# Binder side chains at a DUF538 domain surface: swaps in VH and VL

## The surface and the starting binder

The target is a DUF538 domain-containing protein from rosids, possibly a single domain of it; the family name marks a domain of unknown function. The binder is an antibody Fv. No experiment stands behind this account: the structures and the effects on binding are all model predictions.

Target sequence: MQKAAAAKRLLTKELKSKAEVYHGDKVCREKFCLLLAEKGLPEGLLRIENIEEYGYVKEIGFVWLKLEKKKEHRFDNIVVCYDSIVTAYVEPNKIKNLTGVKAKEFLVWFTLNEICVRSPPEGSIITFKSFVGLSMSFPFSFFKPT

Starting binder, VH then VL: VH: QVQLQESGAEVMKPGASVKISCKATGYSIGLLALEWMKQRPGGGLEYIGEIAPLEGETYYNEKFKGKATFTADTSSNTAYMQLSSLTSEDSAVYYCARLTSGYGYWGQGTTLTVSS VL: DIELTQSPATLSVTPGDSVSLSCRASQSVRHSLHWYQQKSHEPPRLLIKYISYRESGIPSRFSGSGSGTDFTLSINSVETEDFGMYFCGQGRQLPRTFGGGTKLEIK

Predicted starting complex, target first:
């Protein structure tokens, strides 16, 4: 934990100098949703208001979102909570090293570390994974834009 | 691989209490809500409720409030269900399971027989 | 509570036949309808989750369909190991509920 946080800070300084940075809810939402679509991820993952800042370092796929305050949104049976600062690395069909997001179904909270999409013959599945190997899997359609 | 191992069959007299255990292997129960089900002979499945062991939160189906009590011991990776004031209506197979969030893990079942 | 009604109660078939089992919900369960198989003296086994997604290791002859309140489990070319009980179950809301089951038996 301490070692990873220190490495993240050092990488963030260097990577922020190379980042595309956007401000304002409309632009941030538009640009982040375009990135998700480009990477095969559901655009509906970001259903929150008042995004203050979005940063993207294309070379390595690093992203951050700064929100006005903590937010939450219900996707069917699942409540997803976003901290005021969310960071991750985005690659095709996958979000890795996710920070600042947790989800709840019924009694159980999951702190998300990874989100991935798989496409078995029955249809696409999105999986939320925690640091400790716990995962949640749902039809991709849960998160399609409406 | 995840497995749920329940305690063995029980034969009890009316009015007694029984405690059924469910030990998880291959995974920490602090990370799962463990669910409990009842199945009478020839009958369908009834959901009793669930426990989130780390948070200590429980949910009980209204039909089983006062009948079932859930506890857990994360250090032994074991969940427990106590059934109190037993009657012949409590004779059934009891399962622990994890079904929420796309899972399909079931214990092998614990047969409870309550006879006078 | 969401009530699940399964029909028929019993299906008598010969191996090689194709069958459909019905599950109807008293109110919408959205995507959260799952199918389980239970053989004598065994716990239930998850077959199909979220209406149509086969669990790992389940043969492709099993398929699920439906939406909202009306759901179907289909078995193409029934095999001898398929005989047993089939339950639908909903995870839309607590308390979780199950259908009364359909018994698939040899004719």

Residues are numbered sequentially along each chain, not by an antibody scheme. The covered surface is largely hydrophobic, with acidic residues set into it. VH lies over the target's E105, F106 and L107 and the strand residues L134, S135 and M136. There, VH S101 hydrogen-bonds to E105 through both backbone and side chain, and VH Y103 reaches the backbone of S135. VL covers the target's D76 and N77, the stretch from E122 to I125, and a greasy patch of F138, P139 and F142. Each step below is compared with the incumbent, the best design so far.

## VL R92L

The first swap is in CDR-L3. R92 forms a salt bridge with the target's D76 and hydrogen-bonds to N77 through both side chain and backbone. Leucine can keep neither the charge nor the side-chain hydrogen bond.

Introduced into this binder, R92L is a predicted improvement, and it becomes the incumbent. L92 rests against D76 alone, while VH L32 gains contact with F110. The contacts lost look more valuable than those gained, so they do not explain the result; one possible inference is that arginine pays too much to give up water here.

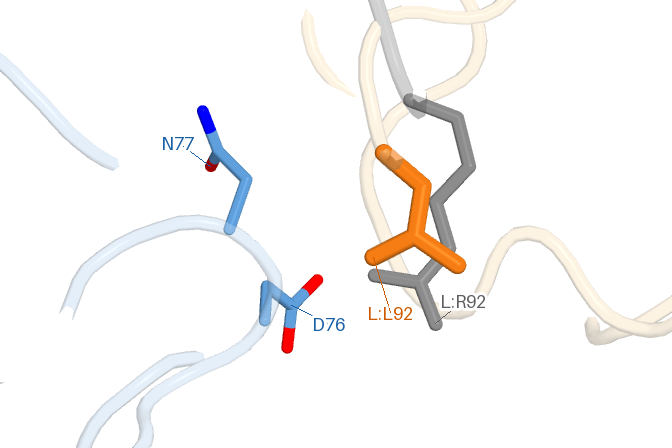
Close-up of VL R92L with target residues D76 and N77; the old side chain is gray, the new one orange and the target's residues blue. In every panel, a dashed line is a polar contact in that particular model; the discussion ignores those that don't recur across predictions.

## VL L94G

Also in CDR-L3, L94 packs against the target's F106. Glycine removes the side chain altogether.

L94G, when placed in the incumbent, shifts predicted binding unfavorably and by a large margin; the swap is dropped. G94 has no steady contact with the target. VH E50 picks up F106, but VH Y59 loses L107. The likely reason is the loss of a hydrophobic side chain facing an aromatic one.

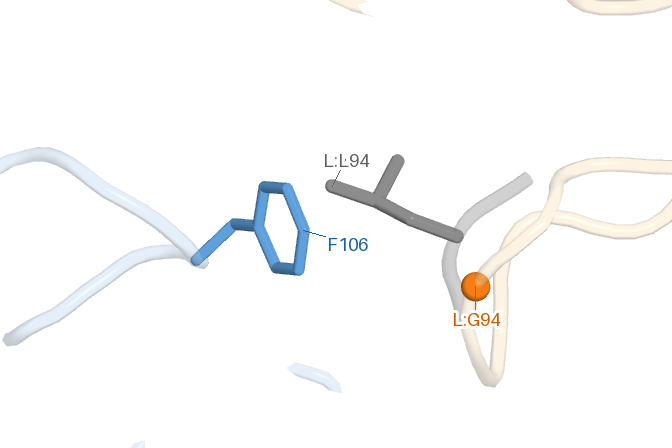
Close-up of VL L94G beside target residue F106.

## VH E50W

E50 sits in CDR-H2 and packs on the target's L107. Tryptophan replaces a mid-sized acid with the largest aromatic side chain.

Bottom line on E50W: much poorer predicted binding, and the incumbent stands. W50 finds no steady contact of its own, and its neighbors A52 and Y59 both lose L107. Bulk is the probable problem, since a larger side chain comes with fewer contacts all round.

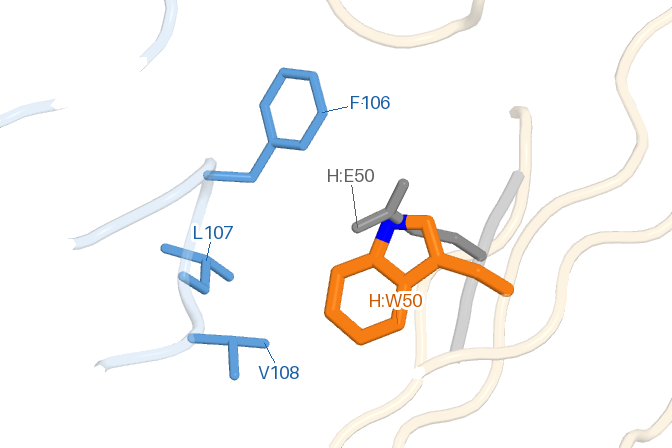
Close-up of VH E50W with target residues F106, L107 and V108.

## VH E50Y

The same position, still E50 packing on L107, now receives tyrosine, an aromatic that also carries a hydroxyl.

Engineered into the incumbent, E50Y loosens predicted binding, though less severely than tryptophan does, and it is not kept. Y50 packs on F106 and hydrogen-bonds to the backbone of L107. Meanwhile L31 loses L134, and A52 and Y59 lose L107. As with tryptophan, the large ring seems to cost the neighboring residues more than it earns.

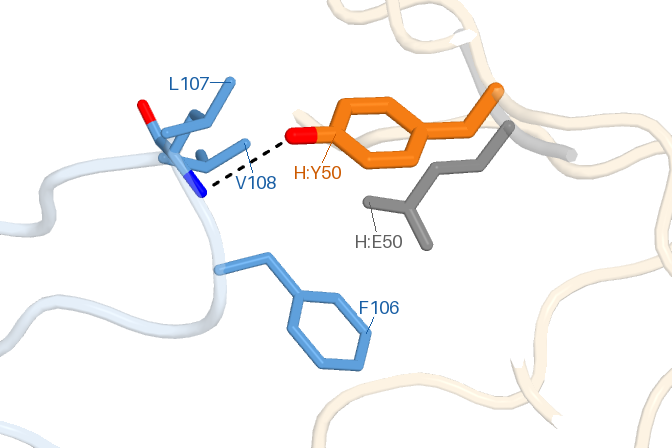
Close-up of VH E50Y with target residues F106, L107 and V108.

## VH E57A with VH T100I

Two VH swaps arrive together. E57, in CDR-H2, only grazes the target's L107. T100, in CDR-H3, packs on E105 and F106.

If E57A and T100I are tested together, they should come out about level with the incumbent, which is retained. A57 packs on L107, I100 keeps both of threonine's contacts, and E50 gains a hydrogen bond to the backbone of L107. The near-unchanged contacts fit a neutral prediction, though the pair cannot show whether two small effects cancel.

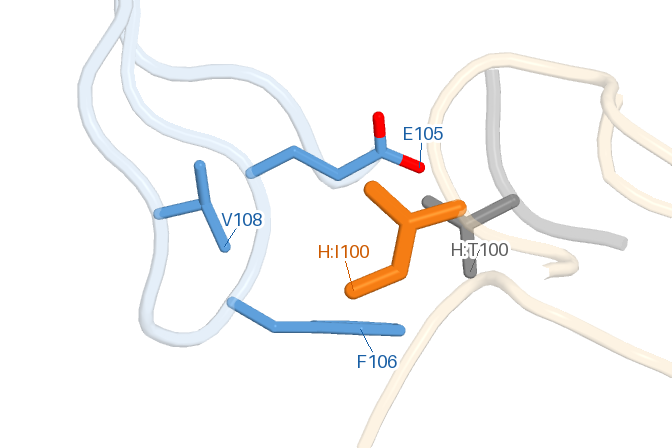
Close-up of VH T100I with target residues E105, F106 and V108.

## VH L54R with VH T100H

L54, in CDR-H2, has no steady contact with the target, while T100 again packs on E105 and F106. Arginine brings reach and charge to the first position; histidine brings a polar ring to the second.

Introduced into this binder, L54R with T100H is a predicted improvement, and the pair is carried forward. R54 hydrogen-bonds to the backbone of W109, and H100 still packs on E105 and F106. VL S32 gains a hydrogen bond to D76. On the other side of the ledger, VH L32 loses F110, and VL Y53 loses G123 and the backbone of S124. The new R54 hydrogen bond is a plausible contributor, but the two swaps are not separated.

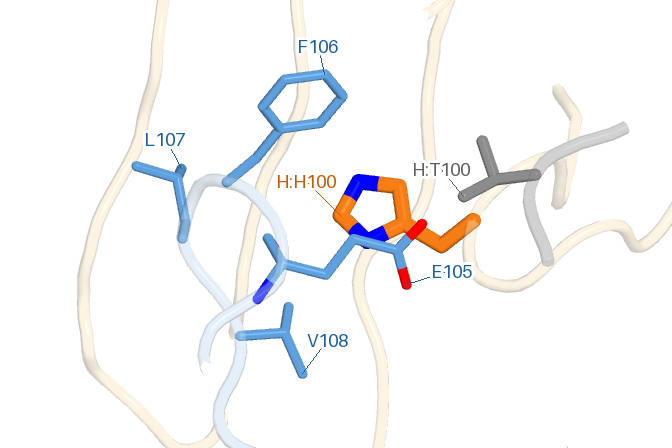
Close-up of VH T100H with target residues E105, F106, L107 and V108.

## VL S32R

S32, in CDR-L1, now hydrogen-bonds to the target's D76. Arginine offers a positive charge close to two acids, D76 and E105.

S32R, when placed in the incumbent, shifts predicted binding unfavorably, so serine stays. R32 does form salt bridges with D76 and E105 and a hydrogen bond to N77, and VL Y50 and Y53 gain contacts with S137 and G123. However, VL H31 loses both its hydrogen bonds to D76, and VH H100 loses E105. The long charged side chain probably displaces interactions that already serve these acids.

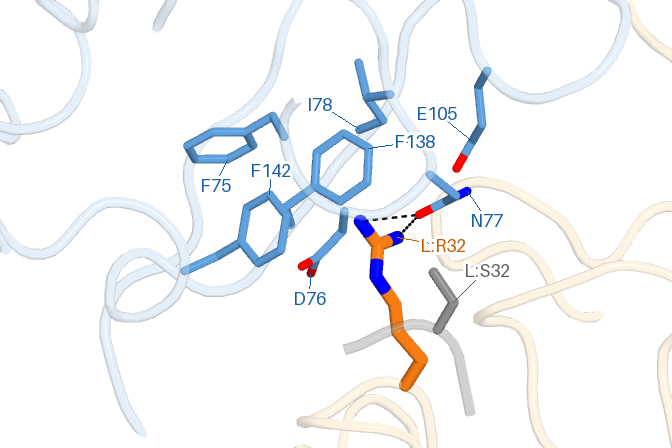
Close-up of VL S32R with target residues F75, D76, N77, I78, E105, F138 and F142.

## VH L31Y with VL S32R

The same VL swap returns with a partner in CDR-H1. VH L31 packs on the target's V132, and VL S32 hydrogen-bonds to D76.

Bottom line on L31Y with S32R: poorer predicted binding, and neither swap is kept. Y31 holds V132 and adds L134. R32 bridges to E105, hydrogen-bonds to N77 and packs on F138, but H31 again loses its hydrogen bonds to D76 and H100 again loses E105. These losses match those of S32R alone, so arginine may well account for the setback; L31Y by itself remains unjudged.

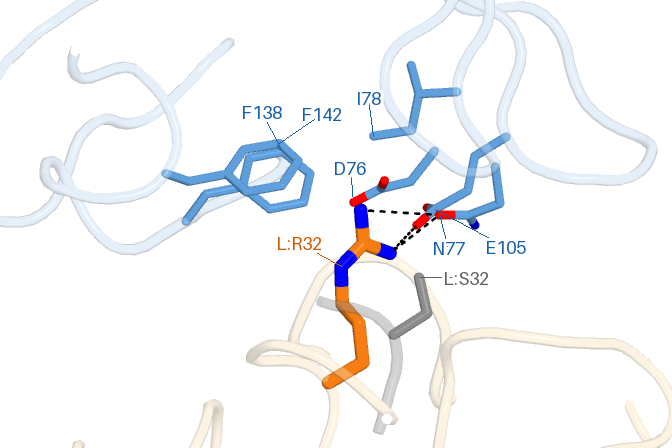
Close-up of VL S32R, introduced with VH L31Y, showing target residues D76, N77, I78, E105, F138 and F142.

## VH Y59A with VL R30N

Y59, in CDR-H2, barely reaches the target's L107. R30, in CDR-L1, packs on D76. Both replacements are shorter.

Engineered into the incumbent, Y59A with R30N roughly preserves predicted binding, and the incumbent is unchanged. A59 packs on L107 and N30 stays against D76, while VH L32 regains F110 and VH R98 forms a salt bridge with E105. Keeping the local contacts with smaller side chains fits the neutral forecast.

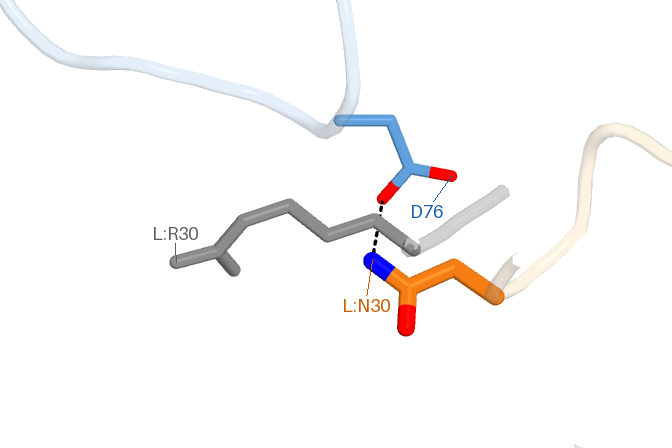
Close-up of VL R30N beside target residue D76.

## VL R54A

In the incumbent, R54 of CDR-L2 makes only marginal contact with the target's E122. Alanine removes its charge and most of its length.

If R54A is tested, it should come out about level with the incumbent, which remains in place. A54 has no steady contact, and neighboring Y53 loses I125. The opposite charges of R54 and E122 suggest a useful pair, but so loose a contact probably contributes little.

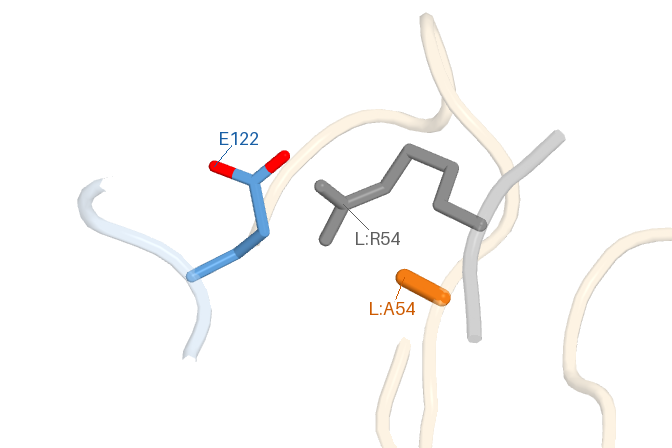
Close-up of VL R54A beside target residue E122.

## VH L32R with VL Y50T

L32, in CDR-H1, packs on the target's L134. Y50, in CDR-L2, packs on F138 and F142. One swap adds charge; the other replaces an aromatic ring with a small polar side chain.

Introduced into this binder, L32R with Y50T is a predicted setback, and both are rejected. R32 gains a salt bridge with E105 and a hydrogen bond to the backbone of S135 while keeping L134. T50 has no steady contact, and VL H31 and S32 each lose a hydrogen bond to D76. Losing the ring beside two phenylalanines may contribute, but the pair does not isolate it.

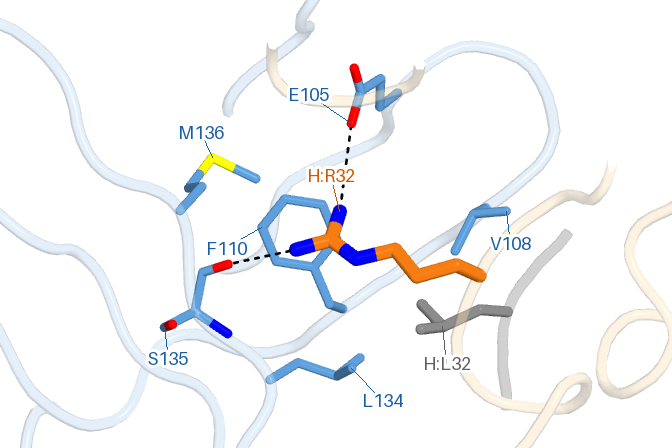
Close-up of VH L32R with target residues E105, V108, F110, L134, S135 and M136.

## VH E57K

E57 returns, this time alone and packing on the target's L107. Lysine reverses its charge.

E57K, when placed in the incumbent, leaves predicted binding about where it was, and glutamate stays. K57 still packs on L107 but sits near the target's K104, a like charge. VL H31 gains S141, and VL Y53 regains G123 and the backbone of S124. Repulsion from K104 may offset these gains.

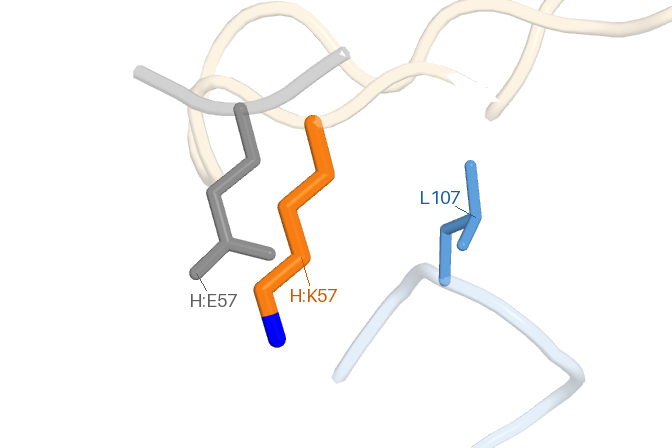
Close-up of VH E57K beside target residue L107.

## VH L32S with VL Y53L

L32 packs on the target's L134, and VL Y53, in CDR-L2, packs on I125 and P139. Serine is smaller and more polar than leucine; leucine gives up tyrosine's ring and hydroxyl but remains hydrophobic.

Bottom line on L32S with Y53L: improved predicted binding, and the pair becomes the incumbent. S32 merely brushes V108, whereas L53 packs on I125, S137, F138 and P139. The broader hydrophobic contact at L53 is a reasonable explanation, although L32S is not tested apart from it.

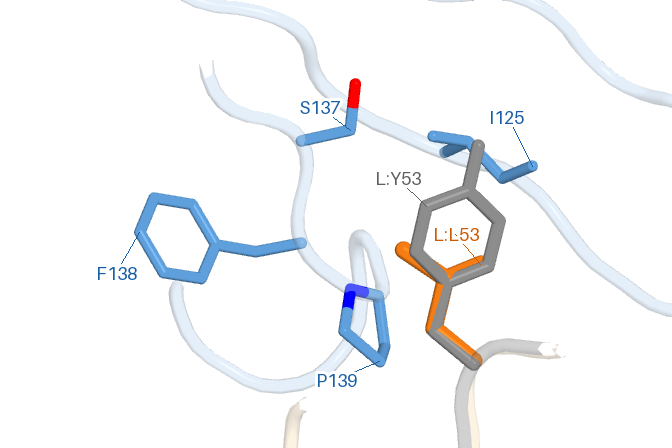
Close-up of VL Y53L with target residues I125, S137, F138 and P139.

## VH E55T with VL Y50R

E55, in CDR-H2, packs on the target's V108 and hydrogen-bonds to the backbone of W109. VL Y50 packs on F138 and F142.

Engineered into the incumbent, E55T with Y50R roughly preserves predicted binding, and neither is adopted. T55 has no steady contact. R50 keeps F138 and hydrogen-bonds to the backbone of S137, but loses F142. VH A52 also loses L107, and VL H31 and S32 each lose a hydrogen bond to D76. With so much lost, the contacts do not explain the level result.

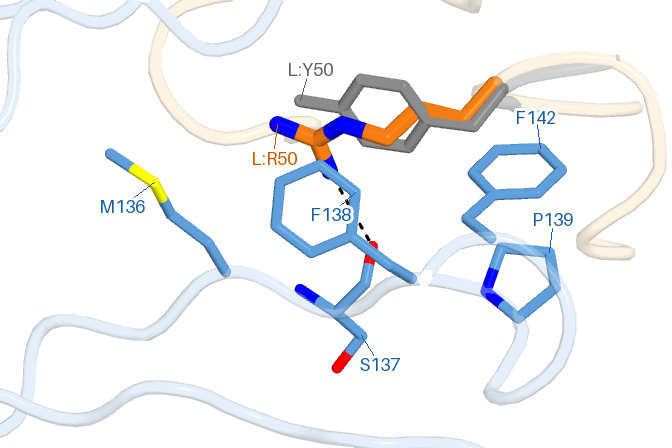
Close-up of VL Y50R with target residues M136, S137, F138, P139 and F142.

## VL H31S with VL G91A

H31, in CDR-L1, packs on the target's F75, D76 and F142 and hydrogen-bonds to D76 through backbone and side chain. G91, in CDR-L3, makes a backbone hydrogen bond to N77.

If H31S and G91A are tested together, they should come out behind the incumbent, so both are dropped. S31 keeps F142 and the backbone hydrogen bond, but loses F75 and the rest of its hold on D76. A91 keeps its bond to N77. The shorter side chain at 31 is the likelier cause, though G91A is never tried alone.

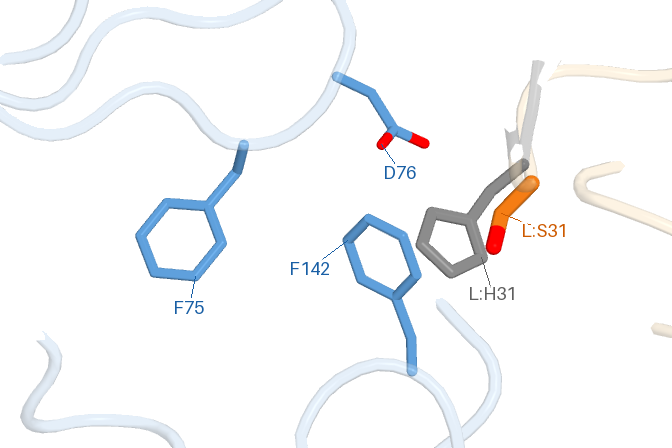
Close-up of VL H31S with target residues F75, D76 and F142.

## The best design

The best design is the one set by L32S with Y53L. It carries VH L32S, L54R and T100H and VL Y53L and R92L, and its predicted gain over the starting binder is large.

Final binder, VH then VL: VH: QVQLQESGAEVMKPGASVKISCKATGYSIGLSALEWMKQRPGGGLEYIGEIAPREGETYYNEKFKGKATFTADTSSNTAYMQLSSLTSEDSAVYYCARLHSGYGYWGQGTTLTVSS VL: DIELTQSPATLSVTPGDSVSLSCRASQSVRHSLHWYQQKSHEPPRLLIKYISLRESGIPSRFSGSGSGTDFTLSINSVETEDFGMYFCGQGLQLPRTFGGGTKLEIK

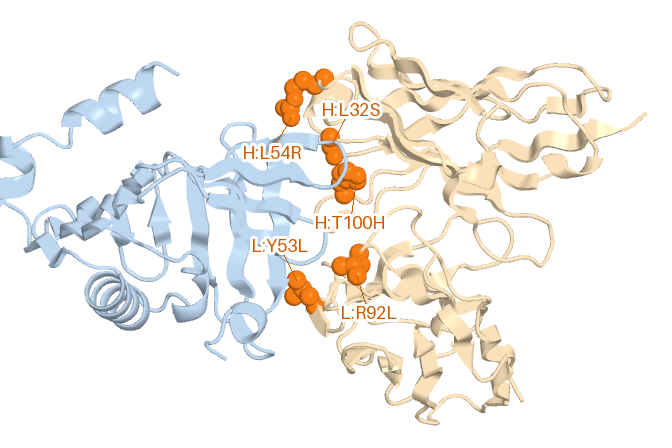
The whole final complex, with the target pale blue, the binder pale orange, and side chains that differ from the start as orange spheres.

## What this target wants from a binder

The predictions favor a hydrophobic side chain at VL 94, against F106; deleting it carries a large predicted cost. At VL 53, leucine suits the patch of I125, F138 and P139, with the caveat that it arrives alongside VH L32S. VL 92 favors leucine over arginine, even beside D76.

Around D76, the predictions favor modest polar residues. VL S32 should stay small, because arginine fares worse both alone and in company. VL H31 appears worth keeping for its contacts with F75 and D76, though its only test includes G91A.

In VH, position 50 favors glutamate over large aromatics, which disturb the contacts around L107. Arginine at 54, reaching the backbone of W109, and histidine at 100 are favored as a pair, not individually proven. Position 32 accepts serine in a favorable pair and arginine in an unfavorable one, so its own preference is open.

Other positions look tolerant: VH 57 accepts lysine, and VL 54 accepts alanine, with little predicted change. VL 50 is unresolved, since threonine and arginine appear only in pairs with different outcomes. The main things to avoid are an empty space opposite F106, bulk at VH 50, and the assumption that a new salt bridge to D76 or E105 will repay the contacts it displaces.